Engineer: A tryptophan stands out in this site on the galectin-2-like target, offering a broad aromatic face to an antibody Fv.

The target is: MEMKMGMTFTIKGKIHNCIDSFYIKLGQGKDLLNLVFNPRFDESAIVLNSWDGTNWGQELRVDHMCFSPGSDVKFTMVFQGNQFQVTLPDGYVISFPNRTSALRLCKWSLRLLLSS

The starting Fv is: VH: QVQLPESGPRLVKPSETLSLTCSVSGETINRADYAWTWIRQHPGKGLEWIGNIDFVMFKLYSPSLKTRLTISIDTSKNQFYLRLNSATAADTAVYYCARKTGESDLEDDYPYGMDVWGQGTTVTVSS VL: DIVMTQSPLSLPVTPGEPASISCRSSQSLLDSDGYSYLDWYLQKPGQSPQLLIYLASNRFSGVPDRFSGSGSGTYFTLKISRVEAEDVGVYYCMQSIHGFLTFGQGTKVEIK

Computed backbone of the complex, before any changes:
């Protein structure tokens, strides 16, 4: 699936009450991850990065934490060509560069666990 | 060939901290596609999962151990660690580390599961 | 919490005969991707566990074809078409549907 301007990923679910972080991967699997979005509760920060198949890129760390274990969440990621825009549940916006020039976003995975 | 040796056997006194190291050889631990896992086996009993950690610091802990448990990773040493505070005799077990494949990459026919295990190390918690 | 229940807990076998082990979960292990997140492991005497089957039915590399896994959702079966002496040990099922891992109690397979 090719990325198109304005393509939107809506994420909703319930964060498990027994985890210290969660993450979302957007990319082409183990070979190329355009965005890893990783809220870390134990660090009180959201960490964003990319994986080129061999190396991690430069971390972007954001101190704005609006996620908590056990809560329901709904937020979005929008592809804007040269960047991703993440709108958090409270409306706070994070921009992260798309570090690849010929991006094809073929799959995604979610480690957002539902409370049982 | 990837290998995951645990630290040798440990005798730990009750109330002290149980600490173990898993050394990863044959590949870098600094990867997006694996999680690094601790499992234990009490004498004469079955396997019990302790927790996982990966490079993006995503951690999952067994709920029964979470309040006493810390798993950490040092990519510069290619190691990950287990700390279990306030040890009791009930923590006596053989401790294994294992490599777990990622869940997101099934389209590439990627193996799923704990495909590489350490040899195990015995920890005894006793006065 | 997901409870994994194996049956039988002890399975004496005669070499050359088939064997079957069942595993039941208290919750569905079927994800929206169509896979059931159930693995089988073998721990031979004095050894570390080894992966046999992943995602209910996929044999791990190097595992003999006499081993097969089946099932979906809440009920799963491991079959050995013709048991060999080297197949003795304790067999564990394990669930990973939400990232938290739970093993069954184990099934001890031994030569009678």

Analyst: That is the target's Trp56, numbering each chain sequentially rather than by an antibody scheme. Every structure and binding effect here, however plausible, is computed rather than measured.

Engineer: Heavy-chain Asp105 has no steady target contact. With Asp105 to Pro, would the binder hold on more firmly?

Analyst: No, it is predicted to hold about as firmly. Proline finds no partner either, and the starting Fv remains the working design.

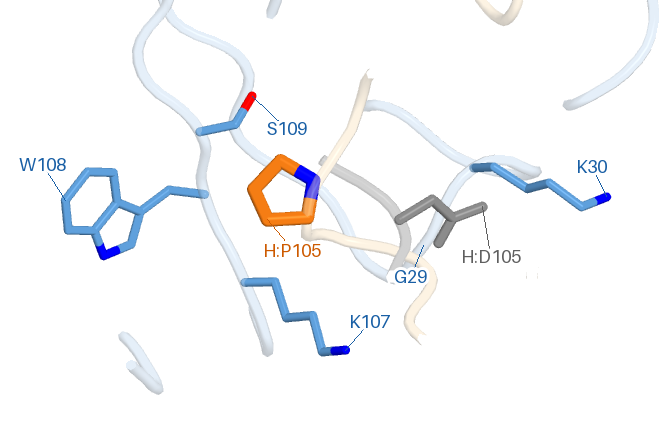
Heavy-chain Asp105 to Pro near target Lys107 and Ser109, with the old side chain gray, the new one orange and target residues blue. These views use one predicted model apiece and draw its polar contacts as dashes; the text goes by what most predictions agree on, which may be fewer bonds.

Engineer: Heavy-chain Glu107 grazes target Lys107, and light-chain His98 grazes target Leu113. Do Glu107 to Pro and His98 to Glu together tighten or loosen the modelled complex?

Analyst: Neither, so both are dropped. Pro107 still grazes the lysine and Glu98 has no steady contact; there seems little to lose here.

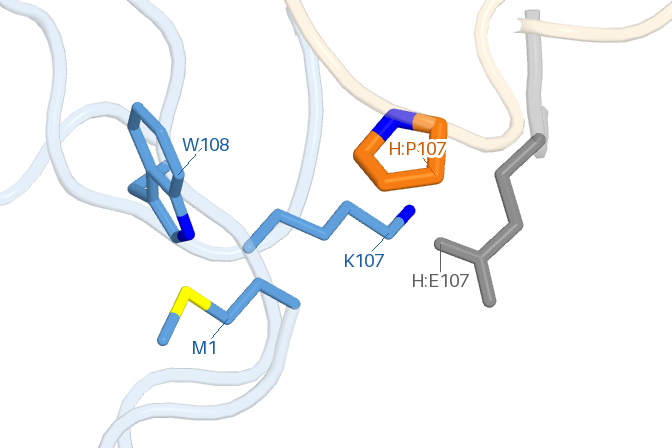
Heavy-chain Glu107 to Pro near target Lys107 and Trp108, with the old binder laid onto the new pose.

Engineer: Heavy-chain Ala32 rests against target Trp51 and Trp56. How does Ala32 to Ser change predicted affinity?

Analyst: It rises sharply, and this mutant becomes the working design. Ser32 hydrogen-bonds through its backbone to target Lys25, and also bonds to the backbone of target Lys30. Heavy-chain Asn30 and Asp54 gain hydrogen bonds too, though two salt bridges and a backbone bond disappear elsewhere. A small polar residue probably lets the loop settle against this polar edge.

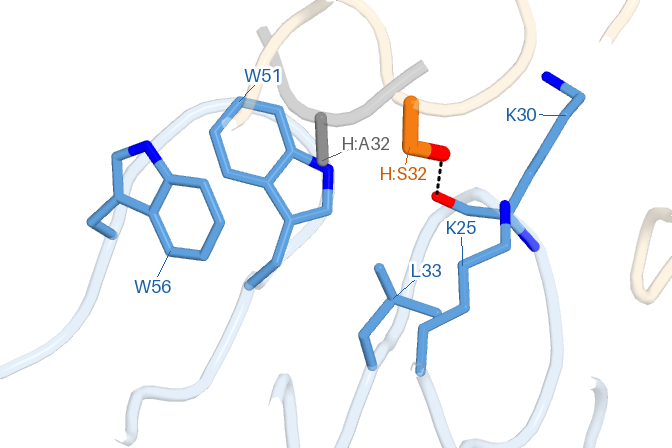
Heavy-chain Ala32 to Ser with target Lys25, Lys30, Trp51 and Trp56.

Engineer: Heavy-chain Ala35 has no steady contact. Would Ala35 to Asp give a firmer hold?

Analyst: Yes, a plainly firmer one is predicted, and the edit is kept. Asp35 forms a salt bridge with target Arg111, likely supplying a counter-charge that alanine cannot. Heavy-chain Val56 and Lys59 also regain their bonds to target Arg40 and Asp42.

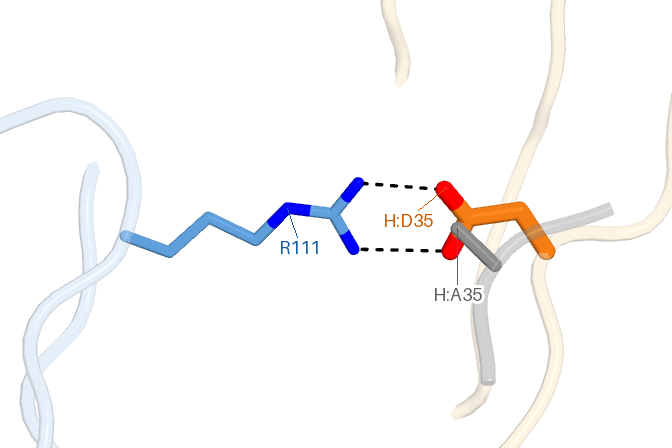
Heavy-chain Ala35 to Asp with target Arg111.

Engineer: Heavy-chain Phe55 lies against target Leu33, Trp51 and Trp56. Does Phe55 to Leu tighten or loosen the modelled complex?

Analyst: It loosens it greatly. Leucine keeps both tryptophans but loses Leu33, suggesting that a smaller, nonaromatic side chain underfills this patch.

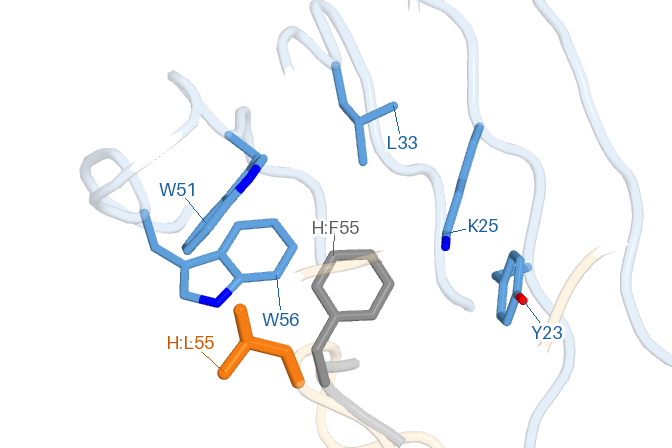
Heavy-chain Phe55 to Leu among target Leu33, Trp51 and Trp56.

Engineer: From those same contacts, what does heavy-chain Phe55 to Met do to predicted affinity?

Analyst: It falls steeply. Methionine also misses Leu33, and neighbouring Val56 loses target Val36 and Asn38. A flexible chain apparently cannot replace the flat ring, so Phe55 stays.

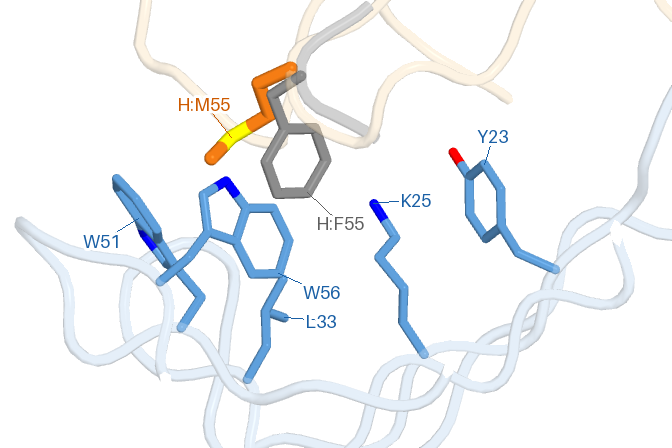
Heavy-chain Phe55 to Met among target Leu33, Trp51 and Trp56.

Engineer: Light-chain His98 now brushes target Leu112. Would His98 to Gln strengthen the hold?

Analyst: No, the predicted hold is about the same, and histidine stays. Glutamine meets target Leu114 while heavy-chain Lys59 loses its salt bridge, perhaps an even exchange.

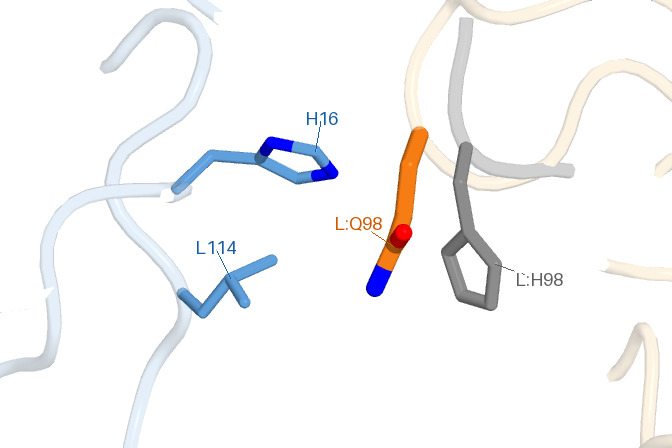
Light-chain His98 to Gln near target His16 and Leu114.

Engineer: Heavy-chain Asp109 only skims target Lys30. Which way does Asp109 to Tyr move the modelled complex?

Analyst: Neither way, and it is not kept. Tyrosine makes no steady contact, so its ring presumably adds nothing.

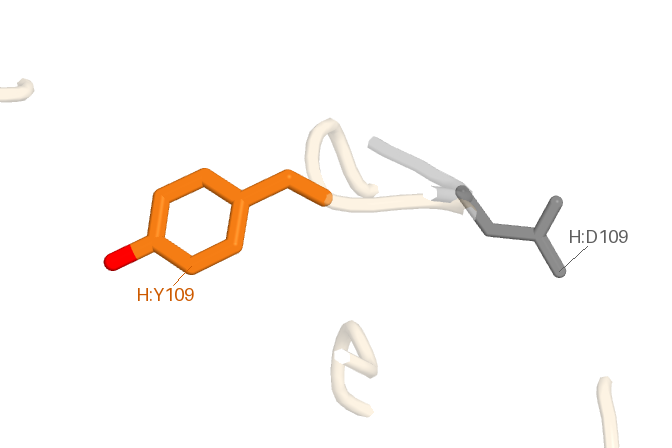
Heavy-chain Asp109 to Tyr, with the old binder laid onto the new pose and no target residue close enough to draw.

Engineer: Heavy-chain Arg31 grazes target Trp51, while Asp109 skims target Lys30. What happens to predicted affinity with Arg31 to Tyr plus Asp109 to Ser?

Analyst: It drops sharply, so both are discarded. Tyr31 bonds to the target's Lys30 backbone and meets its Asp31 and Trp51; Ser109 has no steady contact. However, heavy-chain Phe55 loses target Leu33, and Val56 loses target Val36 and Asn38. That disturbance may be the cost, though neither edit can be blamed alone.

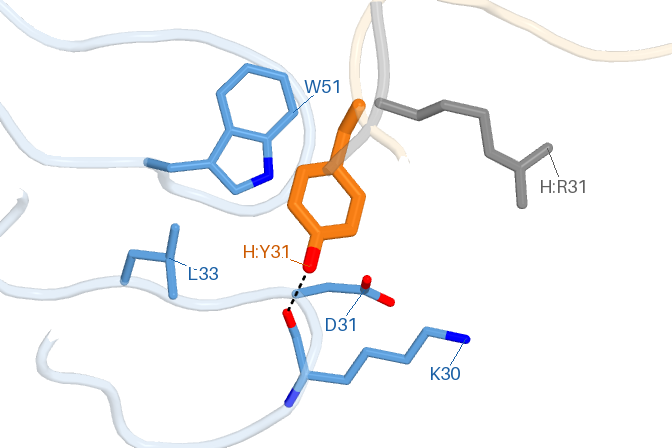
Heavy-chain Arg31 to Tyr with target Lys30, Asp31 and Trp51.

Engineer: Heavy-chain Phe58 touches target Ser21, Tyr23, Arg111 and Leu112. Would Phe58 to Val hold more firmly?

Analyst: No, about as firmly in the prediction, and Phe58 stays. Valine retains only Tyr23, and the binder's bonds to target Arg40 and Asp42 go. Some packing appears elsewhere, but the contacts do not really explain this tolerance.

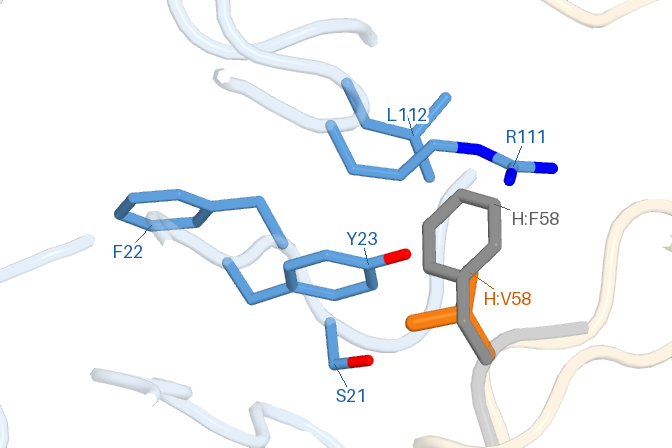
Heavy-chain Phe58 to Val near target Ser21, Tyr23, Arg111 and Leu112.

Engineer: Heavy-chain Asn30 sits against target Trp51 and hydrogen-bonds to the backbone of target Thr54. Does Asn30 to Arg tighten or loosen the modelled complex?

Analyst: It loosens it greatly and is dropped. Arginine keeps the hydrogen bond but leaves Trp51, which suggests that covering the ring matters more.

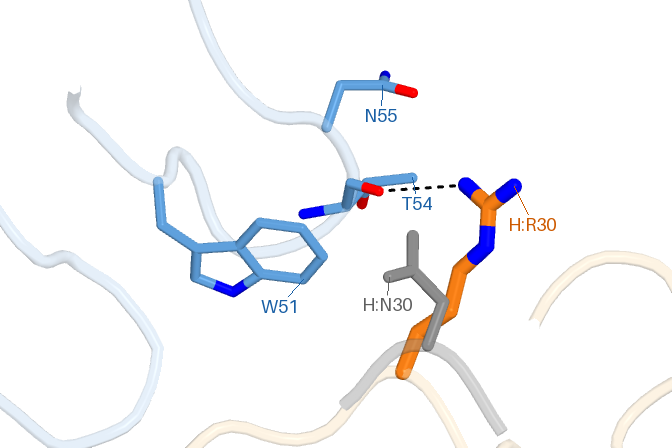
Heavy-chain Asn30 to Arg near target Trp51 and Thr54.

Engineer: Heavy-chain Val56 nestles among target Tyr23, Val36, Asn38 and Trp56, its backbone bonded to target Arg40. Heavy-chain Asp105 now hydrogen-bonds to target Ser109. How does predicted affinity respond to Val56 to Leu with Asp105 to Tyr?

Analyst: It falls steeply, and neither is kept. Leu56 loses Asn38 and the Arg40 bond, while Tyr105 trades Ser109 for target Lys25 and Lys107. Leucine may be too long for this recess, or losing an acid near lysines may hurt.

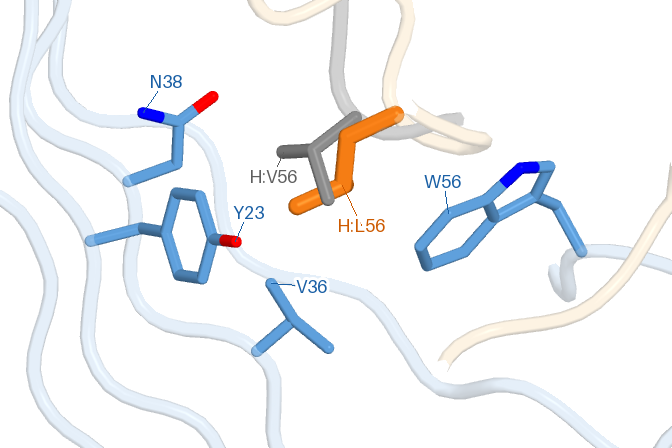
Heavy-chain Val56 to Leu among target Tyr23, Val36, Asn38 and Trp56.

Engineer: Back at heavy-chain Phe55, against target Leu33, Trp51 and Trp56, would Phe55 to Trp give a firmer hold?

Analyst: No, a plainly weaker one is predicted, though the loss is smaller than with leucine or methionine. Tryptophan keeps all three contacts and adds target Tyr23 and Lys25, but heavy-chain Val56 and Lys59 lose contacts. An aromatic ring seems to suit the patch, with this larger one crowding the loop. Phe55 remains.

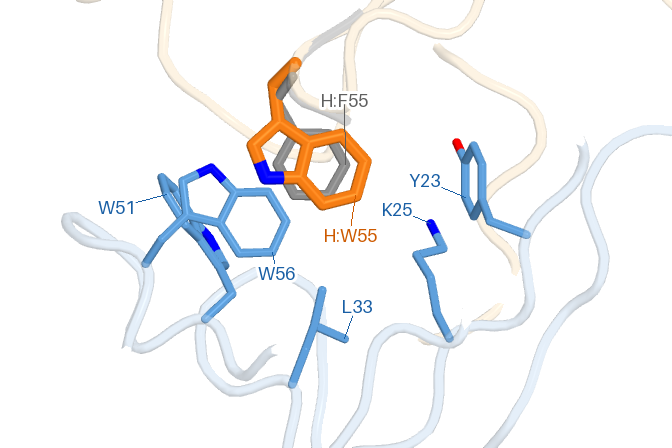
Heavy-chain Phe55 to Trp among target Tyr23, Lys25, Leu33, Trp51 and Trp56.

Engineer: Heavy-chain Glu103 brushes target Leu110 and Arg111. Does Glu103 to Asp tighten or loosen the modelled complex?

Analyst: Neither, so glutamate stays. Asp103 forms a salt bridge with Arg111, which may add little because heavy-chain Asp35 already pairs with it.

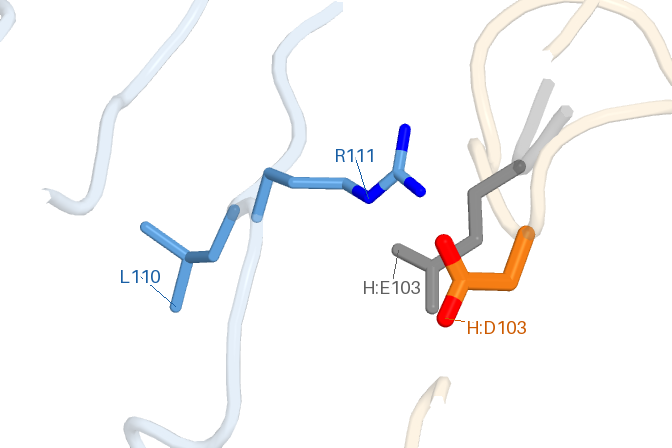
Heavy-chain Glu103 to Asp near target Leu110 and Arg111.

Engineer: Heavy-chain Lys59 pairs with target Asp42, and heavy-chain Asp109 skims target Lys30. Where does predicted affinity go with Lys59 to Pro and Asp109 to Phe?

Analyst: Plainly down, and both are dropped. Neither new residue makes steady contact, and heavy-chain Val56 loses target Val36, Asn38 and Arg40. Other mutants lose the Asp42 bridge harmlessly, so proline may be distorting the loop, though its effect is not isolated.

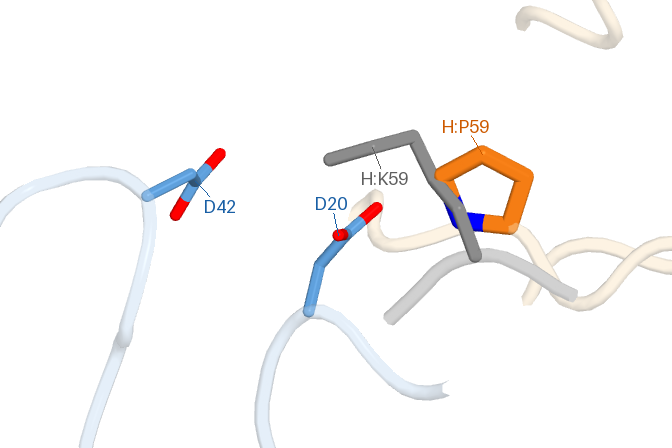
Heavy-chain Lys59 to Pro near target Asp20 and Asp42.

Engineer: Heavy-chain Asn30 touches target Trp51 and Thr54, while heavy-chain Ser104 has no steady contact. Would Asn30 to Leu with Ser104 to Asp hold more firmly?

Analyst: Yes, plainly so in the prediction, and both enter the working design. Leu30 gives up the Thr54 bond but stays on Trp51. Asp104 gains a salt bridge with target Lys25 and a hydrogen bond to target Ser109. Both changes suit their surroundings, and the credit cannot be divided.

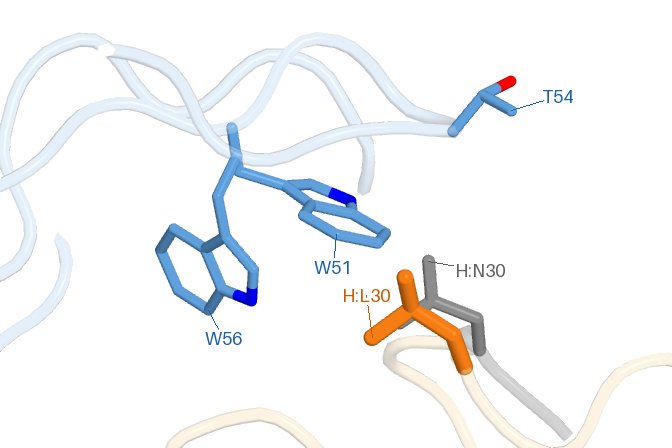
Heavy-chain Asn30 to Leu near target Trp51, Thr54 and Trp56.

Engineer: Heavy-chain Asp54 hydrogen-bonds to target Tyr23 and pairs with target Arg111; heavy-chain Leu60 grazes target Ile19. Do Asp54 to Ser and Leu60 to Met tighten or loosen the modelled complex?

Analyst: They loosen it greatly. Met60 settles against target Ile19 and Leu112, but Ser54 has no steady contact, and heavy-chain Phe55 and Val56 lose some packing. Removing the acid is the likelier cause, although the edits come together.

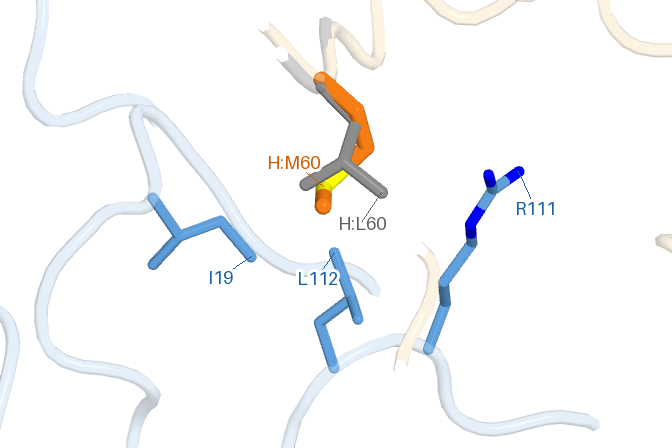
Heavy-chain Leu60 to Met near target Ile19, Arg111 and Leu112.

Engineer: Which design comes out best overall?

Analyst: The one with heavy-chain Ala32 to Ser, Ala35 to Asp, Asn30 to Leu and Ser104 to Asp. It is predicted to bind far better than the start, with a confidently modelled interface.

Its sequence is: VH: QVQLPESGPRLVKPSETLSLTCSVSGETILRSDYDWTWIRQHPGKGLEWIGNIDFVMFKLYSPSLKTRLTISIDTSKNQFYLRLNSATAADTAVYYCARKTGEDDLEDDYPYGMDVWGQGTTVTVSS VL: DIVMTQSPLSLPVTPGEPASISCRSSQSLLDSDGYSYLDWYLQKPGQSPQLLIYLASNRFSGVPDRFSGSGSGTYFTLKISRVEAEDVGVYYCMQSIHGFLTFGQGTKVEIK

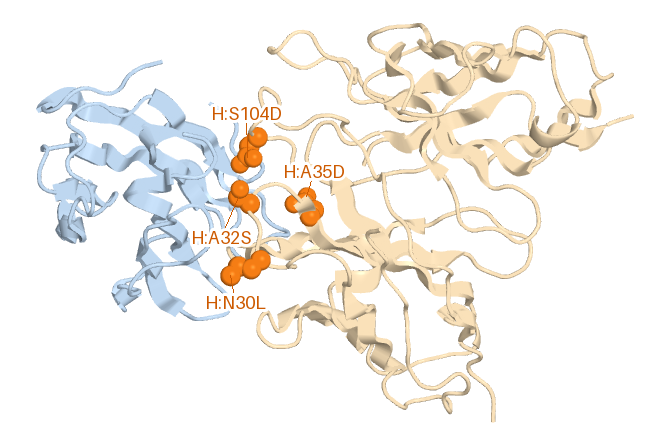
The whole final complex, with the target pale blue, the binder pale orange and side chains that differ from the start as orange spheres.

Engineer: What does this target want from a binder?

Analyst: The predictions favor a snug hydrophobic centre flanked by acids, mostly from the heavy chain. Phe55 covers target Leu33, Trp51 and Trp56, compact Val56 fits beside target Tyr23, and Leu30 rests on Trp51. Small, polar Ser32 ends up hydrogen-bonded to target Asp31. Heavy-chain Asp35 and Asp54 meet target Arg111, while Asp104 and Asp105 meet target Lys25 and Lys107.

They disfavor leucine, methionine or tryptophan at heavy-chain 55, arginine at 30 and, less certainly, losing the acid at 54, enlarging 56 or placing proline at 59. Heavy-chain 58, 103 and 109 and light-chain 98 look more tolerant. Added contacts offer little predicted benefit when they unseat the packing of heavy-chain Phe55 and Val56.